# Shaping a nanobody against a Gemmatimonas four-helix bundle protein

The starting design is a nanobody (VHH) whose three binding loops, CDR1 to CDR3, rest against the helices of a four-helix bundle protein from Gemmatimonas.

Target sequence: MQDPANIQAWHRAIELAVRVHRITRSIRRAEAPGLASQLRRAVGSIPTNIAEGVGQPTAADCARFLSYAISSAFEVESHLVLAEKLGLRLPGIGDAIDETRQVRRMTYGLRQHFVRKAADEKAAAKGKEASRPSDLPPPP

Starting nanobody: QVQLVESGGGLVQVGGSLRLSCVVSGSIFSIYVVGWYRQAPGKRREMVADIAHNGFAHYAGSVKGRFTISRDNAKKTSYLQMNNVKPEDTGVYYCRLYAGGGYWGQGTQVTVSS

Folding the sequences together gives this model.
């Protein structure tokens, strides 16, 4: 968590998980079997994948885990929209949907930073390989 | 205590197939990424594939199209289906759970014979 943007993305993902957890307490099992547990699993995965991502040794691995976090955010949104369409009266669900979208967009921006950084790391490694002694032209 | 146990390794002929399993105990499995790594003699351990809670997966280029990673959250298990195996697939295969830096299994040997 060394970069302010990484800290902000993780922090907002944690707060989203708390918000969605509160919403799931109002979901009656008989009315929506399995929905609360699916929501808790998906929303918990967002901050865990952000944390794993920013701790990775390469930018490519960082981007991979952030892609997993983004996928989890789409899943959370899908579950929340389903709950709304099912007519479950869940206070704060509209705000939770909006916040899920904001967390996804923030995480996407962070991912694009690491995608660009991964391309730079690959180019640098290729330059080093090309300049190794075995790649040097023969002496005159 | 989190424990990962790999199984399903063994001897397989070039072009053949093998399925590895990794059973996880002592942890909430369903929210974490699970990965498979391998280590050939004298080489560094390398990532083969990993899979998010919802089935999204990523593969090393050397195995893409030949290997398939999957998971069963109810059984706390990940599978690595290895098809069209090559001699370079020989090594010890390790399962990893990405939970706070990662937990590892003890590994299962895969040997590809010609």
């Amino acid at each position: 968590m060394q970069d302010p943007a990484n800290i902000q993305a993780w922090h907002r993902a944690i707060e989203l998980a708390v918000r969605v957890h509160r919403i799931t307490r109002s979901i009656r099992r008989a009315e929506a079997p399995g929905l609360a547990s699916q929501l808790r699993r998906a929303v918990g995965s967002i901050p865990t994948n952000i944390a794993e991502g920013v701790g990775q040794p390469t930018a490519a691995d960082c981007a991979r885990f952030l892609s997993y976090a983004i996928s989890s955010a789409f899943e959370v949104e899908s579950h929340l929209v389903l709950a709304e369409k099912l007519g479950l009266r869940l206070p704060g669900i509209g705000d939770a949907i909006d916040e899920t979208r904001q967390v996804r967009r923030m995480t996407y921006g962070l991912r694009q930073h690491f995608v660009r950084k991964a391309a730079d790391e690959k180019a640098a490694a290729k330059g080093k390989e090309a300049s190794r002694p075995s790649d040097l032209p023969p002496p005159p | 205590q989190v424990q990962l146990v790999e199984s399903g390794g063994g001897l397989v002929q070039v072009g053949g197939s093998l399925r590895l399993s990794c059973v996880v105990s002592g942890s909430i499995f369903s929210i974490y990424v699970v990965g498979w790594y391998r280590q050939a003699p004298g080489k560094r351990r390398e990532m083969v594939a990993d899979i998010a809670h919802n089935g999204f997966a990523h593969y090393a280029g050397s195995v893409k199209g030949r290997f398939t990673i999957s998971r069963d959250n109810a059984k706390k298990t990940s599978y690595l289906q290895m098809n069209n195996v090559k001699p370079e697939d020989t090594g010890v295969y390790y399962c990893r759970l990405y939970a706070g830096g990662g937990y590892w299994g003890q590994g299962t040997q895969v040997t590809v014979s010609s």

Residues are numbered sequentially along each chain, not by an antibody scheme. CDR1 spans the target from Arg41 to Phe65, CDR2 gathers around target Tyr68, and CDR3 reaches target Glu52. All structures and binding effects here are computed, not measured. Each candidate modifies the parent, meaning the best nanobody so far.

## 1. Val33→Gly, Ala52→Ser and Gly100→His

What follows from one substitution in each loop?

Prediction: Computed binding drops sharply. In the parent, Val33 rests against target Phe65 and Tyr68, Ala52 also meets Tyr68, and Gly100 makes a backbone hydrogen bond to target Glu52. The candidate cannot be placed reliably. Reduced nonpolar packing may contribute, but the three effects are inseparable.

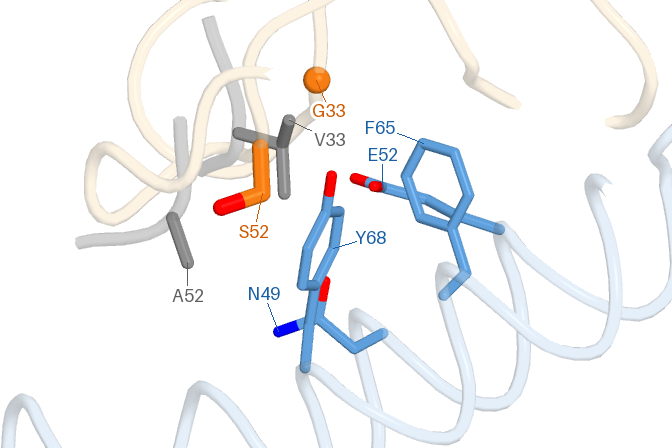
Val33→Gly and Ala52→Ser, with old side chains gray, new ones orange, and target residues including Phe65 and Tyr68 blue. In every panel, a dashed line is a polar contact in that particular model; the discussion ignores those that don't recur across predictions.

## 2. Asp50→Gly

How does glycine fare at this CDR2 position?

Prediction: It scores far below the parent. Asp50 forms a salt bridge with target Arg64 and hydrogen bonds to target Tyr68. Glycine removes the carboxylate and loosens the backbone, and no dependable binding arrangement emerges, suggesting that the aspartate is an anchor.

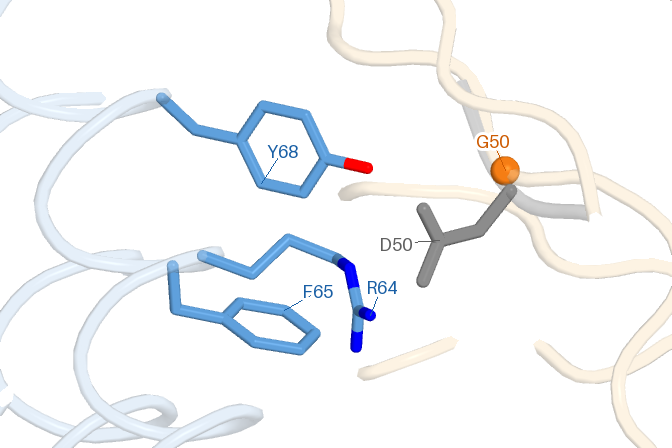
Asp50→Gly beside target Arg64, Phe65 and Tyr68.

## 3. Asp50→Gly, Asn54→Thr and Phe56→Ile

What if two more CDR2 substitutions accompany that glycine?

Prediction: The combination is predicted to be severely damaging. The parent's Asn54 hydrogen bonds to target Ser71, while Phe56 lies against target Tyr68 and Ser71. The candidate's placement is uncertain. Since Asp50→Gly alone is so costly, little can be concluded about its companions.

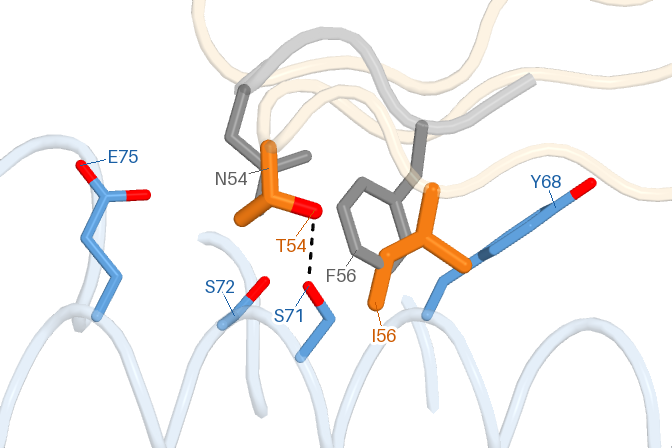
Asn54→Thr and Phe56→Ile near target Tyr68, Ser71 and Glu75.

## 4. Ile31→Ser, Val33→Lys and His58→Tyr

What does a more polar CDR1 do alongside a new CDR2 tyrosine?

Prediction: Computed binding goes down steeply. Originally, Ile31 contacts target Arg41 and Ser45, and His58 contacts target Arg64 and Tyr68. No convincing complex is found. Lysine's charge may suit the aromatic patch beside Val33 poorly, though it is not tested alone.

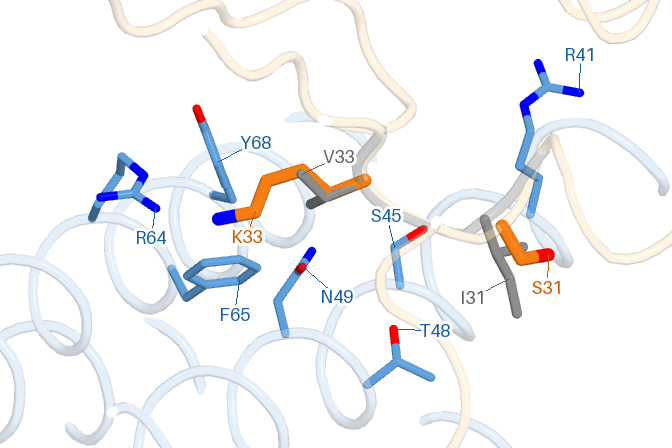
Ile31→Ser and Val33→Lys overlaid on the parent's pose, near target Arg41, Ser45, Phe65 and Tyr68.

## 5. Ile31→Tyr

How does an aromatic ring behave here in CDR1?

Prediction: The candidate scores below the parent. Tyrosine keeps the contact with target Arg41 and the backbone hydrogen bond to Ser45, and also reaches target Gly44. These contacts do not explain the decline, though the ring may be too bulky.

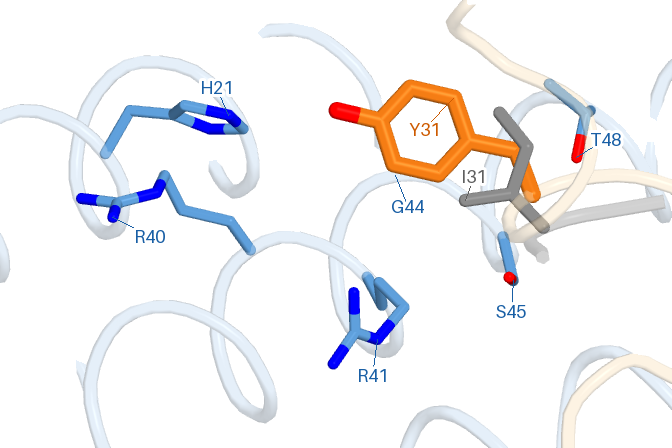
Ile31→Tyr beside target Arg41, Gly44 and Ser45.

## 6. Val33→Ile, Tyr98→His and Gly100→Asn

What happens when CDR1 and CDR3 change together?

Prediction: Computed binding goes up, and all three substitutions enter the new parent. Ile33 retains target Phe65 and Tyr68 and adds Asn49. His98 meets target Glu52 and Phe65 as tyrosine did, and Asn100 preserves the backbone hydrogen bond to Glu52. Elsewhere, binder Ile31 gains target Gly44, while binder Phe56 loses target Ser71. Isoleucine's extra carbon may fill space better, but credit belongs to the set.

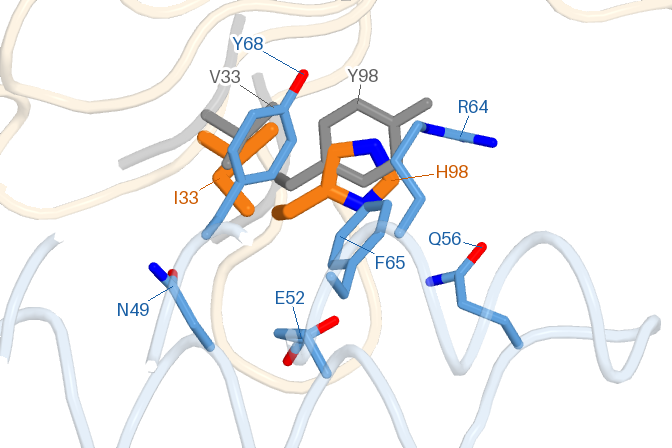
Val33→Ile and Tyr98→His with target Asn49, Glu52, Phe65 and Tyr68.

## 7. His53→Tyr

What comes of exchanging one ring for another in CDR2?

Prediction: Computed binding falls heavily. His53 nestles among target Arg41, Ala42, Ser45 and Ser72, hydrogen bonding to Ser45 and Glu75. With tyrosine, the docking becomes unreliable. The longer side chain probably cannot reproduce the bonding geometry of histidine's two ring nitrogens.

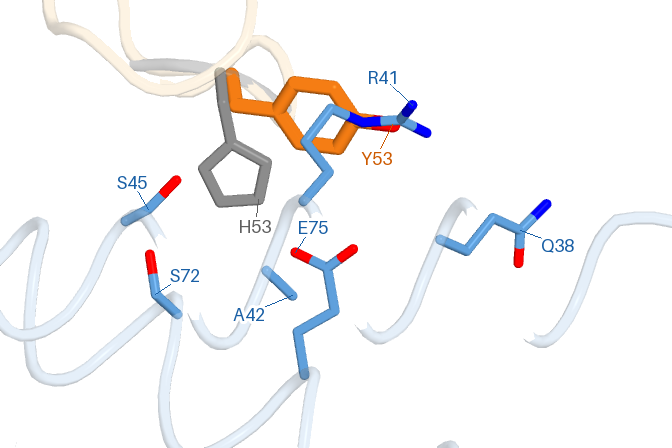
His53→Tyr superimposed on the parent's pose, among target Arg41, Ser45, Ser72 and Glu75.

## 8. Ile31→Trp, Asn100→Arg and Gly102→Ser

How do larger side chains in CDR1 and CDR3 fare?

Prediction: Together they score below the parent. Trp31 still meets target Arg41 and Gly44, trading the Ser45 contact for backbone hydrogen bonds involving Arg40 and Thr48. Arg100 loses the bond to target Glu52, which position 102 only grazes before and after. Binder Asp50 also loses some contact with target Tyr68, and binder Asn54 its bond to target Glu75. These losses plausibly outweigh the gains.

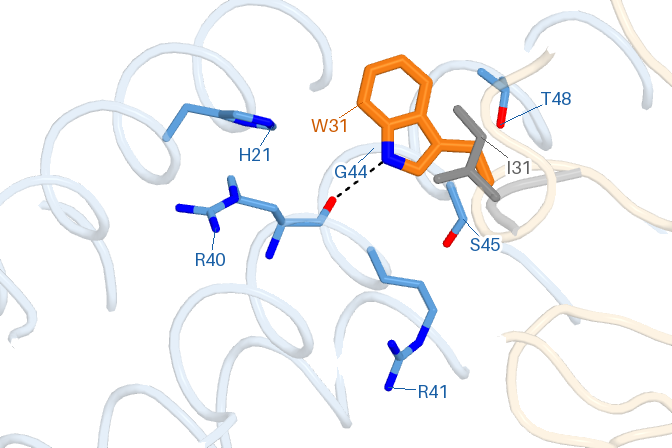
Ile31→Trp near target Arg40, Arg41, Gly44 and Thr48.

## 9. Ala99→Arg

What does a positive charge do at this CDR3 position?

Prediction: The substitution is predicted to be advantageous and is carried forward. Both alanine and arginine merely brush target Glu52, so direct contacts offer no explanation. Longer-range attraction to that glutamate is possible, but no salt bridge appears.

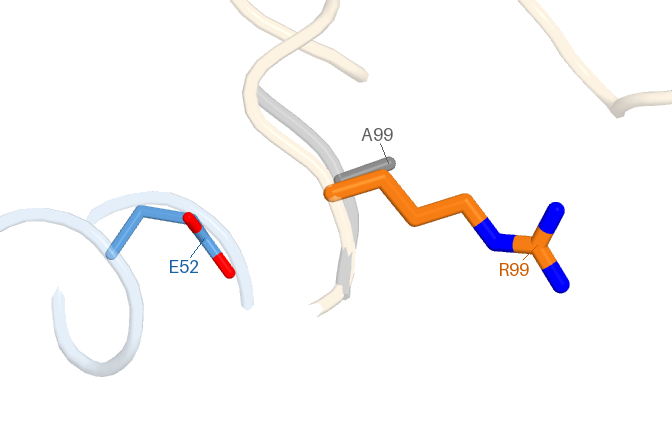
Ala99→Arg near target Glu52.

## 10. Ile33→Val, His98→Gly and Asn100→Gly

What if two positions revert while position 98 becomes glycine?

Prediction: This candidate scores far below the parent. It has no trustworthy placement, whereas the parent's three residues together cover target Asn49, Glu52, Phe65 and Tyr68. Because the starting design docks with Val33 and Gly100, losing the ring at 98 is the likeliest cause, although it is not isolated.

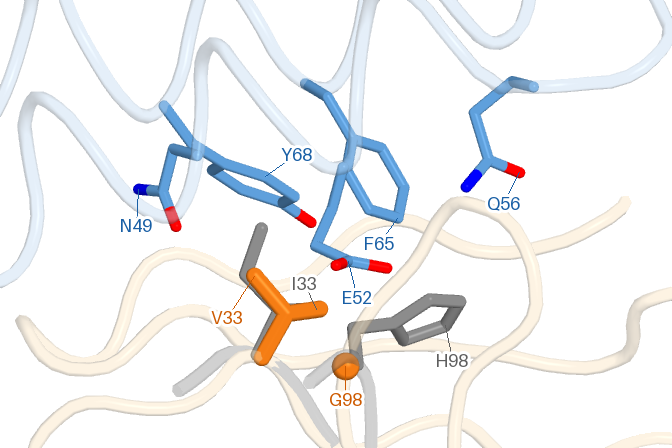
Ile33→Val and His98→Gly overlaid on the parent's pose, with target Asn49, Glu52, Phe65 and Tyr68.

## 11. His98→Phe

How does a nonpolar ring compare here in CDR3?

Prediction: It is predicted to be tolerated, with essentially no change, so the parent keeps His98. Both rings lie against target Glu52 and Phe65, suggesting that packing matters more here than polarity.

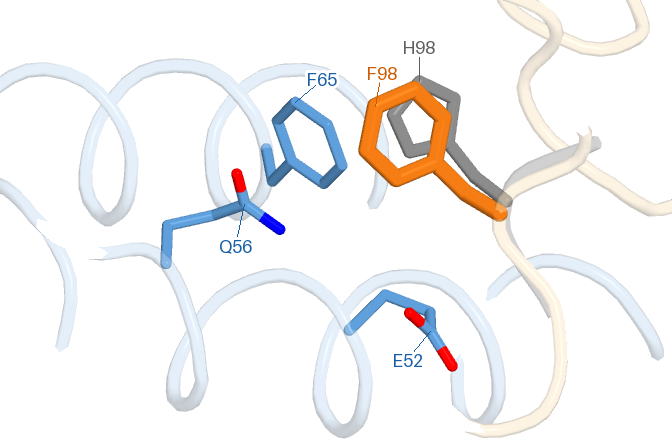
His98→Phe beside target Glu52, Gln56 and Phe65.

## 12. Ile51→Phe

What is the effect of phenylalanine at this CDR2 position?

Prediction: A large loss of binding is computed. Either residue has only marginal contact with target Tyr68, leaving the result unexplained. The ring might disturb the nanobody's own packing beneath CDR2.

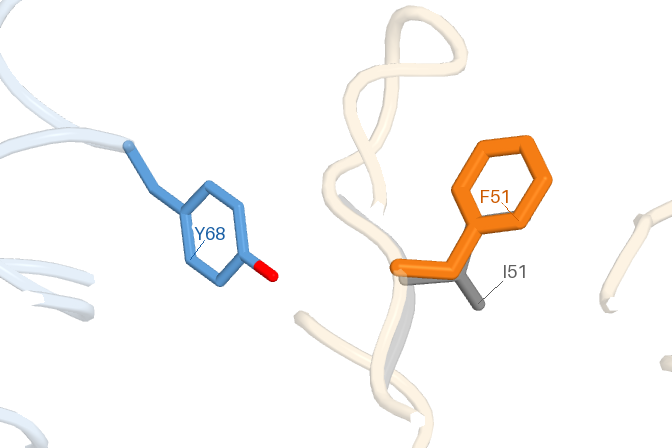
Ile51→Phe near target Tyr68.

## 13. Ser30→Thr

What does an added methyl group do in CDR1?

Prediction: Computed binding goes down. Threonine touches target Arg41 as serine does, but binder His53 loses a hydrogen bond to target Ser72. The branched side chain may nudge the neighbouring loop.

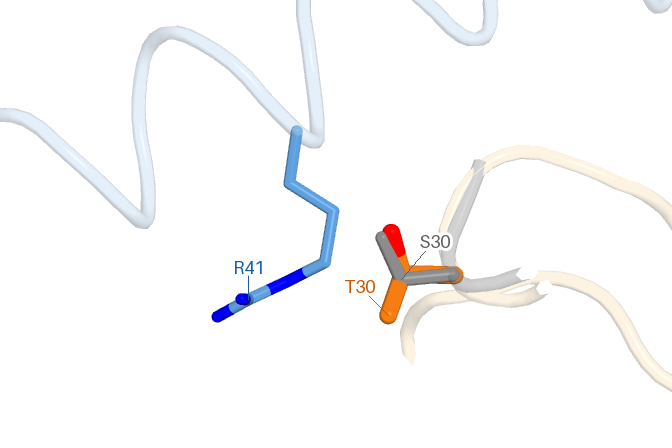
Ser30→Thr beside target Arg41.

## 14. Phe56→Leu

How does an aliphatic side chain compare with this CDR2 ring?

Prediction: The candidate scores above the parent and replaces it. Leucine stays against target Tyr68 but gives up the contact that Phe56 makes with target Ser71 in this parent. No new contact explains the gain; a smaller hydrophobic group may simply fit more comfortably.

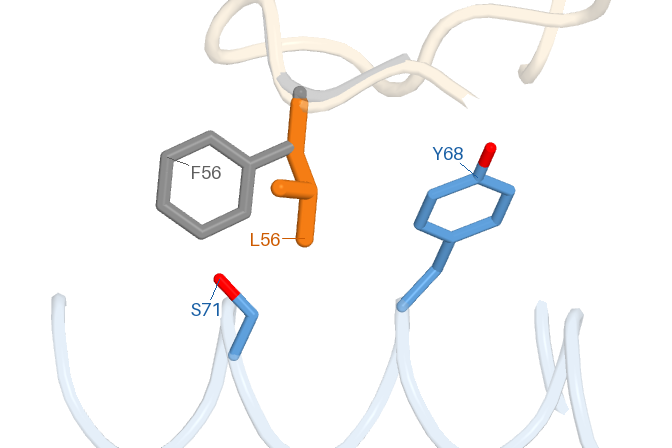
Phe56→Leu with target Tyr68 and Ser71.

## 15. Arg99→Leu

What happens when leucine replaces the CDR3 arginine?

Prediction: The substitution is predicted to be damaging, so Arg99 stays. Neither residue makes much contact with target Glu52. Arginine outscoring both alanine and leucine fits an electrostatic contribution without proving one.

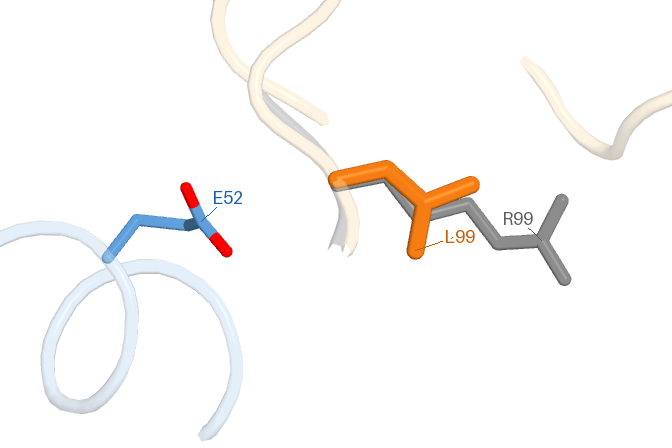
Arg99→Leu near target Glu52.

## The final design and what the target favors

Candidate 14 is the best overall, carrying Val33→Ile, Phe56→Leu, Tyr98→His, Ala99→Arg and Gly100→Asn. Its computed binding is far above that of the starting design, and its interface is predicted with confidence.

Final nanobody: QVQLVESGGGLVQVGGSLRLSCVVSGSIFSIYIVGWYRQAPGKRREMVADIAHNGLAHYAGSVKGRFTISRDNAKKTSYLQMNNVKPEDTGVYYCRLHRNGGYWGQGTQVTVSS

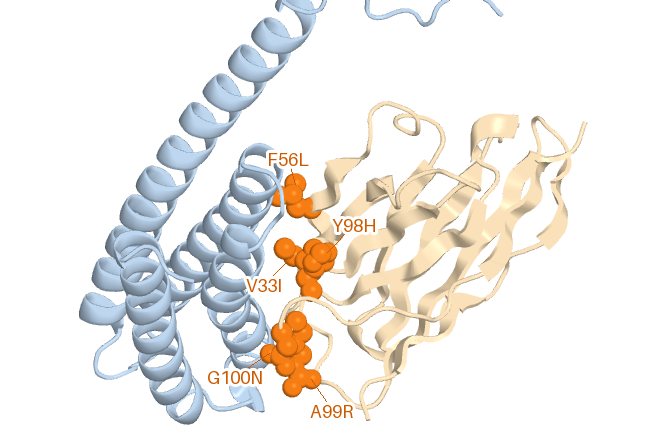
The final complex, with the target pale blue, the binder pale orange and side chains that differ from the start as orange spheres.

The predictions favor a polar network in CDR2: acidic Asp50 facing target Arg64 and Tyr68, and compact His53 bonding to target Ser45, Ser72 and Glu75. Binder Asn54 and His58 add contacts, though neither is tested alone. Medium-sized hydrophobic residues suit the target's aromatic patch, with binder Ile33 against Phe65 and Tyr68, and binder Leu56 against Tyr68. In CDR3, the preferred pattern is a ring at 98, arginine at 99, and backbone hydrogen bonds from 100 and 101 to target Glu52.

On the binder, the predictions argue against glycine at 50, tyrosine at 53, phenylalanine at 51, threonine at 30 and large aromatics at 31. Glycine or lysine at 33 and glycine at 98 also look unfavorable, although that evidence comes only from combined substitutions.